Student: The target is a DUF2249 domain-containing protein from Pseudomonadota, and the binder is an antibody Fv.

Target sequence: MTERIIDARWLAPPEPMELTLAALEVLEPGGRLRLLIHREPHMLFSILEEWGYAYLTHANDDGSYDILIWHQGHPAPGSDQTLP

Starting design: VH: QVQLVQSGAEVKKPGSSVKVSCKASGGTSSSLLFHWVRQAPGQGLEYLGYIIMNWNVKNYNEKFKGRVTITADKSTSTAYMELSSLRSEDTAVYYCARTVYDDSGKSSIYWGQGTMVTVSS VL: DVVMTQSPLSLPVTLGQPASISCRSSQSLLNSGGINFLYWFQQRPGQSPRRLIYKASNRDSGVPDRFSGSGSGTDFTLKISRVEAEDVGVYYCMQASEEINTFGQGTKLEIK

This is the structural model for those sequences.
């Protein structure tokens, strides 16, 4: 499985969401997208659920977030590995 | 080059609505993200909200209590901002703006020329 | 809501002299990577705003080196080392750490 990383911790909202949605449009069915962002993107989660993406969120100690995104219906990341 | 051209000045009565347009041309970005900002005469800048035209994704400053509506027409690369239930304090210049990134991740910000909206009885 | 407070609101300056504008945020704008989501804009009379400084201290393209930004967390400063006639206008700080940006009240720079 390939994983693409978007480091959006340096970008002002809503630009992290813009880049994420653009990357998802071309995401391979078995591919994964990892989003690094400086705050919890509540609006993005609603969009992902509506558009058929699954995700896992990890809140870092410094207040940033690491969000793994993939096509719903594919195996969850770490389904055969340790939890985040 | 990226250009943003806004619709012309408007004079409105209290309680009515206004719809300002912002037409974009140029740029290399695959998405069309527009910001709306206003400025009352002699006062500061105030952020209204944004739209990502590609997916009709939008968010608003809650200060306007649902009076602002941002829409887009993708076929003409035009964003719209509509403000309803107008009050005299809504008299302002309304700006649209767009951020464009280069290959190195450096952004540039382009602004429309502004649209004066005057609300008077 | 992140509140941005500028000081002073009016800044008369003699040509060739330095100017300094303060901006304070109600919350830290500093992220885990050491980046401050603080921006400075200039608005000349009758014109649209123009970005001068991004991420607290980086000059935008075409901005003269007499402009500099500094500060971190909640306290930020814009400095003009030698004010020129073309610098007349209103200066705004803006936070971009949240979905909805907020601006300071503005500082009107005038030549004495």
């Amino acid at each position: 499985m390939t994983e693409r990383i978007i480091d959006a911790r340096w970008l002002a909202p809503p630009e992290p969401m813009e880049l994420t949605l653009a990357a998802l449009e071309v995401l391979e069915p078995g591919g994964r997208l990892r989003l690094l962002i400086h705050r919890e993107p509540h609006m993005l989660f609603s969009i992902l659920e509506e558009w058929g993406y699954a995700y896992l969120t990890h809140a870092n100690d410094d207040g940033s977030y690491d969000i793994l995104i993939w096509h719903q219906g594919h195996p969850a990341p770490g389904s055969d590995q340790t939890l985040p | 080059q990226v250009q943003l051209v806004q619709s012309g000045a408007e004079v409105k009565k209290p309680g009515s609505s206004v719809k300002v347009s912002c037409k974009a041309s140029g740029g290399t970005s695959s998405s069309l993200l527009f910001h709306w900002v206003r400025q009352a005469p002699g006062q500061g800048l105030e952020y209204l909200g944004y739209i990502i035209m590609n997916w009709n994704v939008k968010n608003y400053n809650e200060k306007f209590k649902g009076r602002v509506t941002i829409t887009a027409d993708k076929s003409t690369s035009t964003a719209y901002m509509e403000l309803s239930s107008l009050r005299s304090e809504d008299t302002a210049v309304y700006y649209c703006a767009r951020t464009v990134y280069d290959d190195s991740g450096k952004s540039s910000i382009y602004w429309g020329q502004g649209t004066m909206v005057t609300v008077s009885s | 809501d992140v509140v941005m407070t500028q000081s002073p609101l009016s800044l008369p300056v003699t040509l060739g002299q330095p100017a300094s504008i303060s901006c304070r945020s109600s919350q830290s704008l500093l992220n885990s990577g050491g980046i401050n989501f603080l921006y400075w804009f200039q608005q000349r009379p009758g014109q649209s705003p123009r970005r001068l400084i991004y991420k607290a201290s980086n000059r935008d393209s075409g901005v003269p080196d007499r402009f500099s930004g500094s500060g971190s967390g909640t306290d930020f400063t814009l400095k003009i080392s030698r004010v020129e006639a073309e610098d007349v206008g209103v200066y705004y700080c803006m936070q971009a750490s949240e979905e909805i940006n907020t601006f300071g009240q503005g500082t009107k720079l005038e030549i004495k």

Where do they meet?

Tutor: At a target loop from R9 to P14, the helix from E15 to E25, and nearby residues including H38, R39, M43, I47, W51 and D62. All structures and outcomes here are computed, not measured. Binder residues carry VH or VL, target residues have no prefix, and numbering is sequential along each chain. Each design is built on and compared with the best so far, the template.

Student: What happens with VH W55->F and VL N31->D?

Tutor: The pair is predicted to be tolerated, and the template stays. Phenylalanine still lies against L21, A22 and W51, but loses tryptophan's contact with E18 and hydrogen bond to E25. Aspartate stays against H38 without asparagine's bond to the R9 backbone, and VH Y101 loses its bond to E15. These hydrogen bonds seem dispensable here.

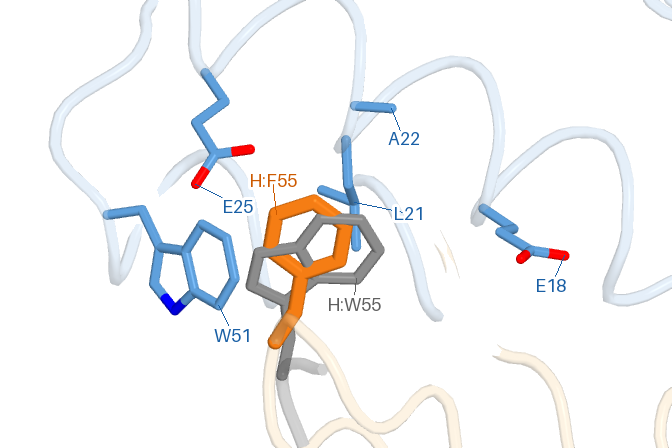
VH W55->F, with the old side chain gray, the new one orange, and target residues E18, L21, A22, E25 and W51 blue. Here and below, any dashes link polar atoms that lie close in one sampled model; some don't hold up in repeat predictions, and the text doesn't count them.

Student: And VH L33->K?

Tutor: It ranks lower. Leucine rests against P14 and E18, whereas the lysine design cannot be placed reliably. Burying a charge beside proline may be costly, though there are no new contacts to check that against.

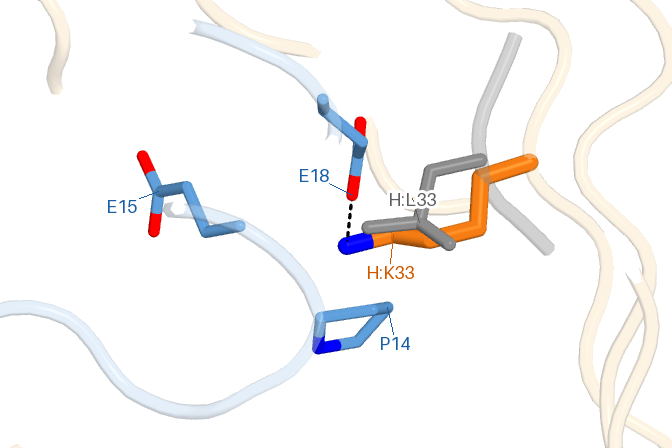
VH L33->K beside P14, E15 and E18.

Student: What about VL S32->N?

Tutor: The ranking holds level, so serine stays. It touches D62, while asparagine reaches H38 and hydrogen-bonds to the D62 backbone. VL K55 stops packing against W10, so gains and losses may cancel.

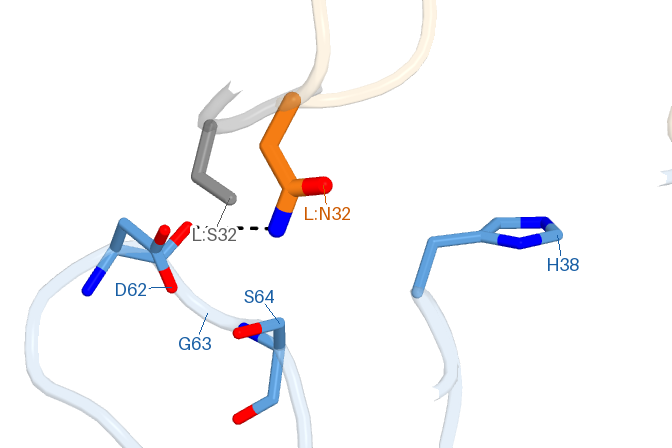
VL S32->N near H38, D62, G63 and S64.

Student: How does VH T99->L fare?

Tutor: The calculation is indifferent, and the swap is dropped. Both side chains only graze E15, so the extra bulk apparently finds little to grip. VH L33 also loses contact with E18.

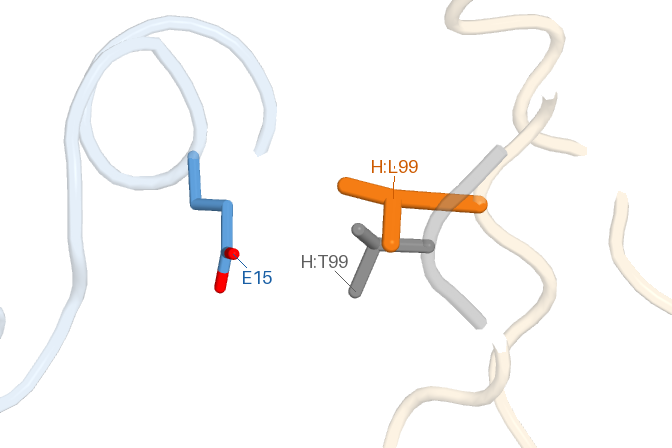
VH T99->L with E15.

Student: And VH W55->Y?

Tutor: It is predicted to be tolerated, leaving the template unchanged. Like tryptophan, tyrosine offers a ring to L21, A22 and W51 and a hydrogen bond to E25. Packing against E18 disappears here and at VH S31 and VH L33, without evident cost.

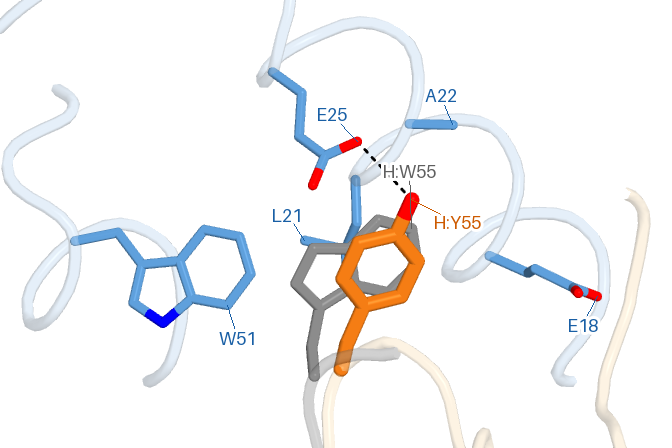
VH W55->Y among E18, L21, A22, E25 and W51.

Student: What do VH S31->A and VH G105->L do together?

Tutor: They rank about level, and neither is kept. Alanine gives up serine's hydrogen bond and packing with E18, while leucine reaches L19 from a position where glycine has no stable contact. VH L32 replaces VH L33 against E18. A loss may offset a gain, but this design cannot separate them.

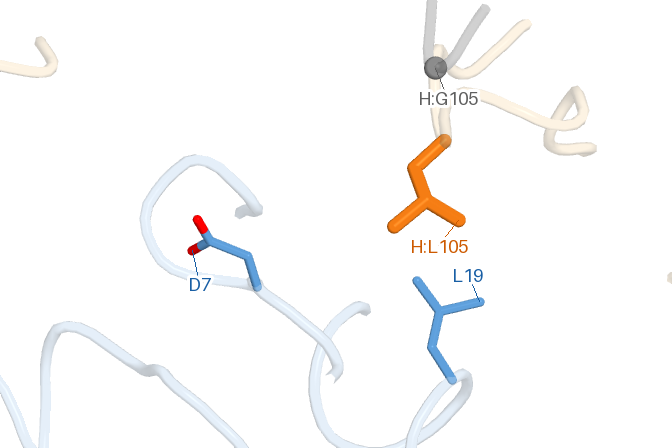
VH G105->L with D7 and L19.

Student: What about VL G33->I?

Tutor: It is predicted to be advantageous and enters the template. Glycine makes no lasting contact, whereas isoleucine lies against R9 and W10. A branched hydrocarbon in this first VL binding loop plausibly suits the tryptophan ring and arginine's nonpolar stem. The gain comes despite VH S31 and VH L33 losing their packing against E18.

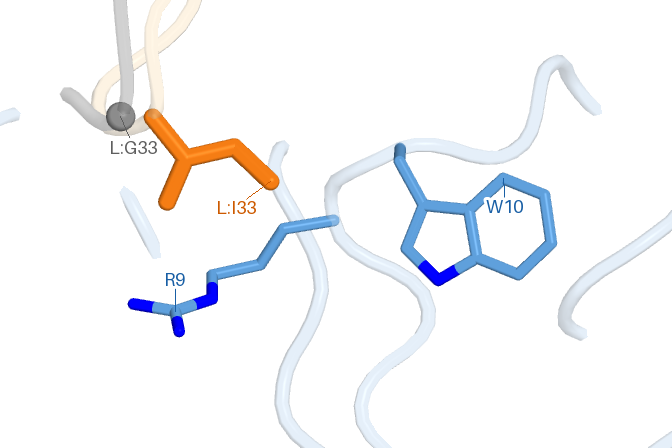
VL G33->I beside R9 and W10.

Student: And VH Y101->T with VH S107->T?

Tutor: The calculation favors the pair, and both are carried forward. Tyrosine packs against E15 and hydrogen-bonds to it, while its replacement only brushes L11 and E15. The bond to E15 now comes from VH T107, where serine has no steady contact. The third VH binding loop may fit better this way, though neither swap can take the credit alone.

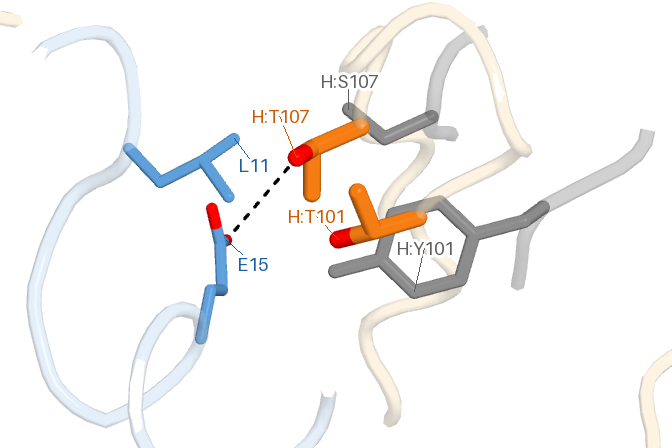
VH Y101->T and VH S107->T near L11 and E15, with the old binder laid onto the new pose.

Student: How about VH Y50->N with VL S97->I?

Tutor: This design ranks lower and is set aside. Asparagine still touches P14, as tyrosine does. In this template VL S97 only skims P13, H38 and R39, while isoleucine bonds to R39 through its own backbone, and VH T101 gains a bond to E15. Those contacts don't explain the drop. Losing an aromatic face against proline is one possibility, and crowding by isoleucine is another.

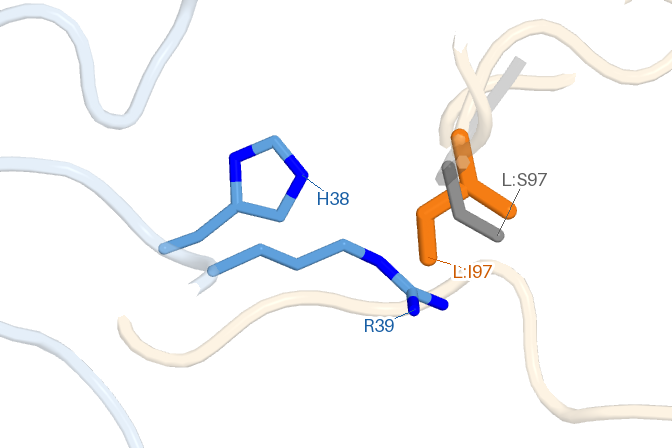
VL S97->I beside H38 and R39.

Student: What comes of VH S31->M and VL F37->R?

Tutor: Together they are predicted to be severely damaging. In the template, the serine hydrogen-bonds to E18 and the phenylalanine nestles among W10, L11, A12 and H38. The variant has no dependable pose. Methionine cannot replace that hydrogen bond, and arginine brings charge to a largely nonpolar patch, so either could contribute.

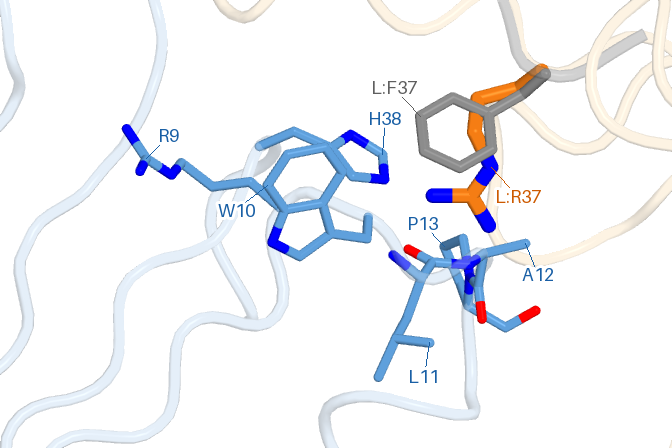
VL F37->R with R9 through P13 and H38, the variant laid onto the template's pose.

Student: What does VH W55->Y do on the current template?

Tutor: Again the ranking hardly moves, and tryptophan stays. Tyrosine keeps the contacts with L21, A22 and W51 and the bond to E25, loses E18, and adds a hydrogen bond to the A22 backbone. Either ring seems to cover this surface adequately.

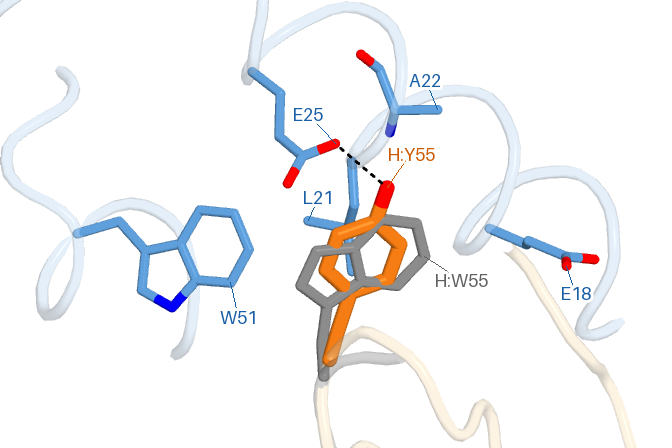
VH W55->Y with E18, L21, A22, E25 and W51.

Student: And VH G105->L by itself?

Tutor: It is expected to help, and joins the template. Glycine scarcely reaches L11, while leucine packs against it, probably burying more nonpolar surface. In the earlier design with VH S31->A, this leucine meets L19 instead. Both the template and the accompanying swap differ, so either could account for the different outcome.

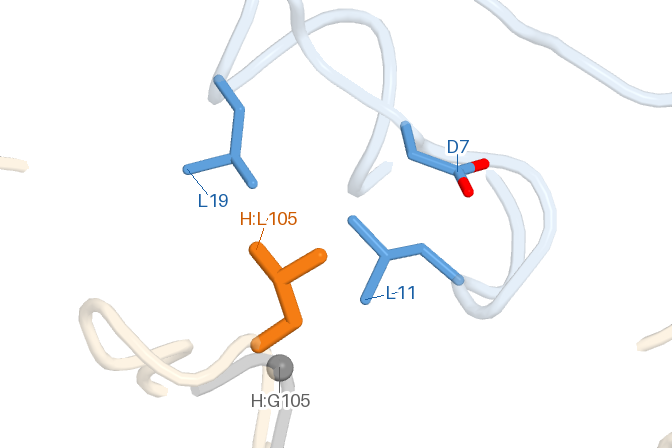
VH G105->L near D7, L11 and L19.

Student: What about VL F37->D with VL E99->K?

Tutor: The calculation strongly disfavors them. Aspartate forms a salt bridge with R39 but abandons the ring's packing against W10, L11 and A12, and lysine loses glutamate's contact with P13. Elsewhere, VH L105 leaves L11, VH S31 stops packing against E18, and VL S32 shifts from D62 to G63. The salt bridge apparently cannot repay all that. Both designs that put a charge at VL 37 fall far, which suggests the ring matters, although each includes another swap.

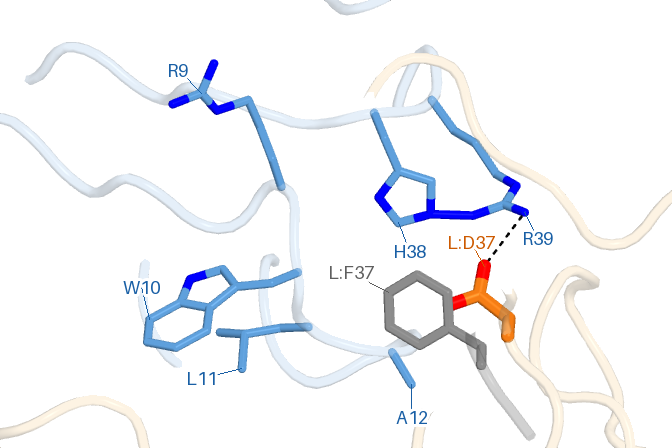
VL F37->D among R9 through A12, H38 and R39.

Student: And VH S31->R with VH F34->I?

Tutor: This design ranks higher and becomes the template. Arginine keeps serine's packing against E18 and turns the hydrogen bond into a salt bridge. Neither residue at VH 34 contacts the target steadily. Charge pairing is the likelier explanation, but an indirect effect of isoleucine on the loop remains possible.

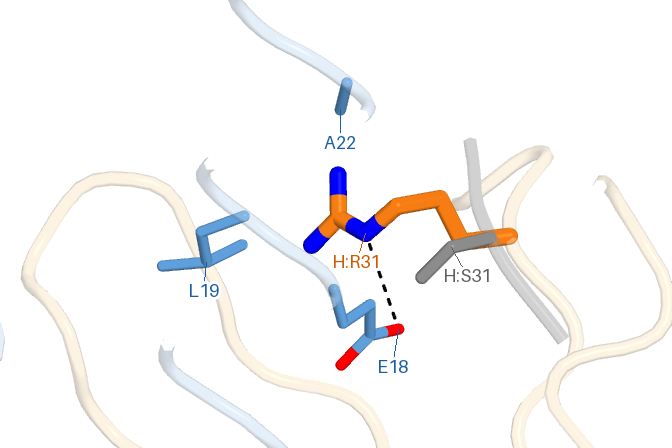
VH S31->R beside E18, L19 and A22.

Student: How does VL S97->N fare?

Tutor: It comes out about even and is not adopted. Both residues bond to R39 through their own backbone, which may be why this modest side-chain change matters little. VH I52 loses its contact with P14.

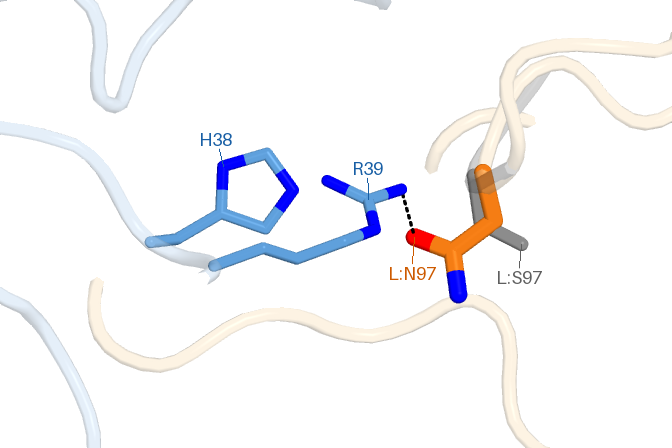
VL S97->N with H38 and R39.

Student: And VL I35->N?

Tutor: The swap is predicted to be tolerated, and isoleucine remains. Asparagine preserves the packing against W10 and adds a hydrogen bond to its backbone. VL S32 also gains a bond to D62, and the VL S97 backbone gains one to H38. These bring no clear benefit, perhaps because polar groups must give up water to form them.

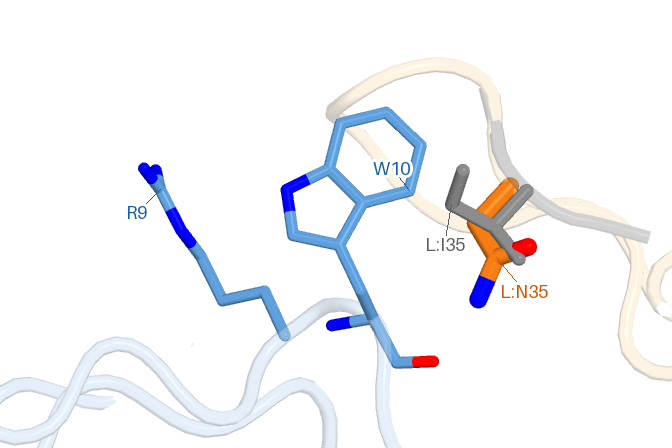
VL I35->N beside R9 and W10.

Student: Which design comes out best overall?

Tutor: The one carrying VH S31->R, VH F34->I, VH Y101->T, VH G105->L, VH S107->T and VL G33->I. It ranks far above the start, and its interface is predicted with confidence.

Its sequence: VH: QVQLVQSGAEVKKPGSSVKVSCKASGGTSSRLLIHWVRQAPGQGLEYLGYIIMNWNVKNYNEKFKGRVTITADKSTSTAYMELSSLRSEDTAVYYCARTVTDDSLKTSIYWGQGTMVTVSS VL: DVVMTQSPLSLPVTLGQPASISCRSSQSLLNSIGINFLYWFQQRPGQSPRRLIYKASNRDSGVPDRFSGSGSGTDFTLKISRVEAEDVGVYYCMQASEEINTFGQGTKLEIK

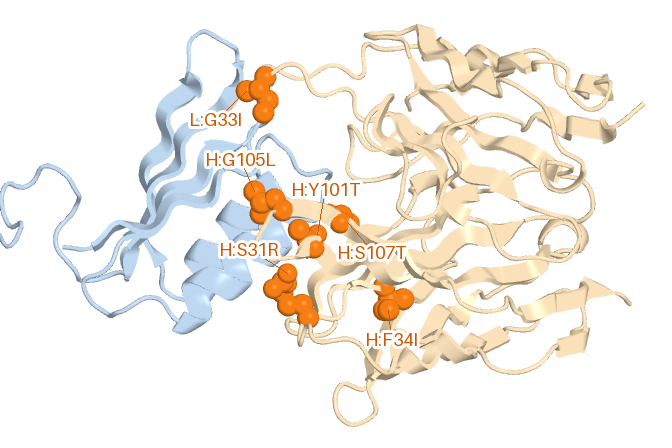
The whole final complex, with the target pale blue, the binder pale orange, and side chains that differ from the start as orange spheres.

Student: So what does this target want from a binder?

Tutor: The predictions favor nonpolar cover for the loop from R9 to P14. VL I33 on R9 and W10 and VH L105 on L11 have the clearest support, since each helps as a lone swap. VL F37 lies against W10, L11 and A12, while VH L33 and VH Y50 cover P14.

Along the acidic helix, they favor polar partners: a positive VH R31 for E18 and a hydrogen-bonding VH T107 for E15, each supported only as part of a pair. At VH 55, tryptophan, tyrosine and phenylalanine all appear to serve against L21, A22 and W51.

They disfavor lysine at VH 33, and the paired swaps that put a charge at VL 37 or remove the ring at VH 50. Extra hydrogen bonds alone do not reliably raise the ranking, and trading nonpolar packing for a salt bridge is expected to hurt.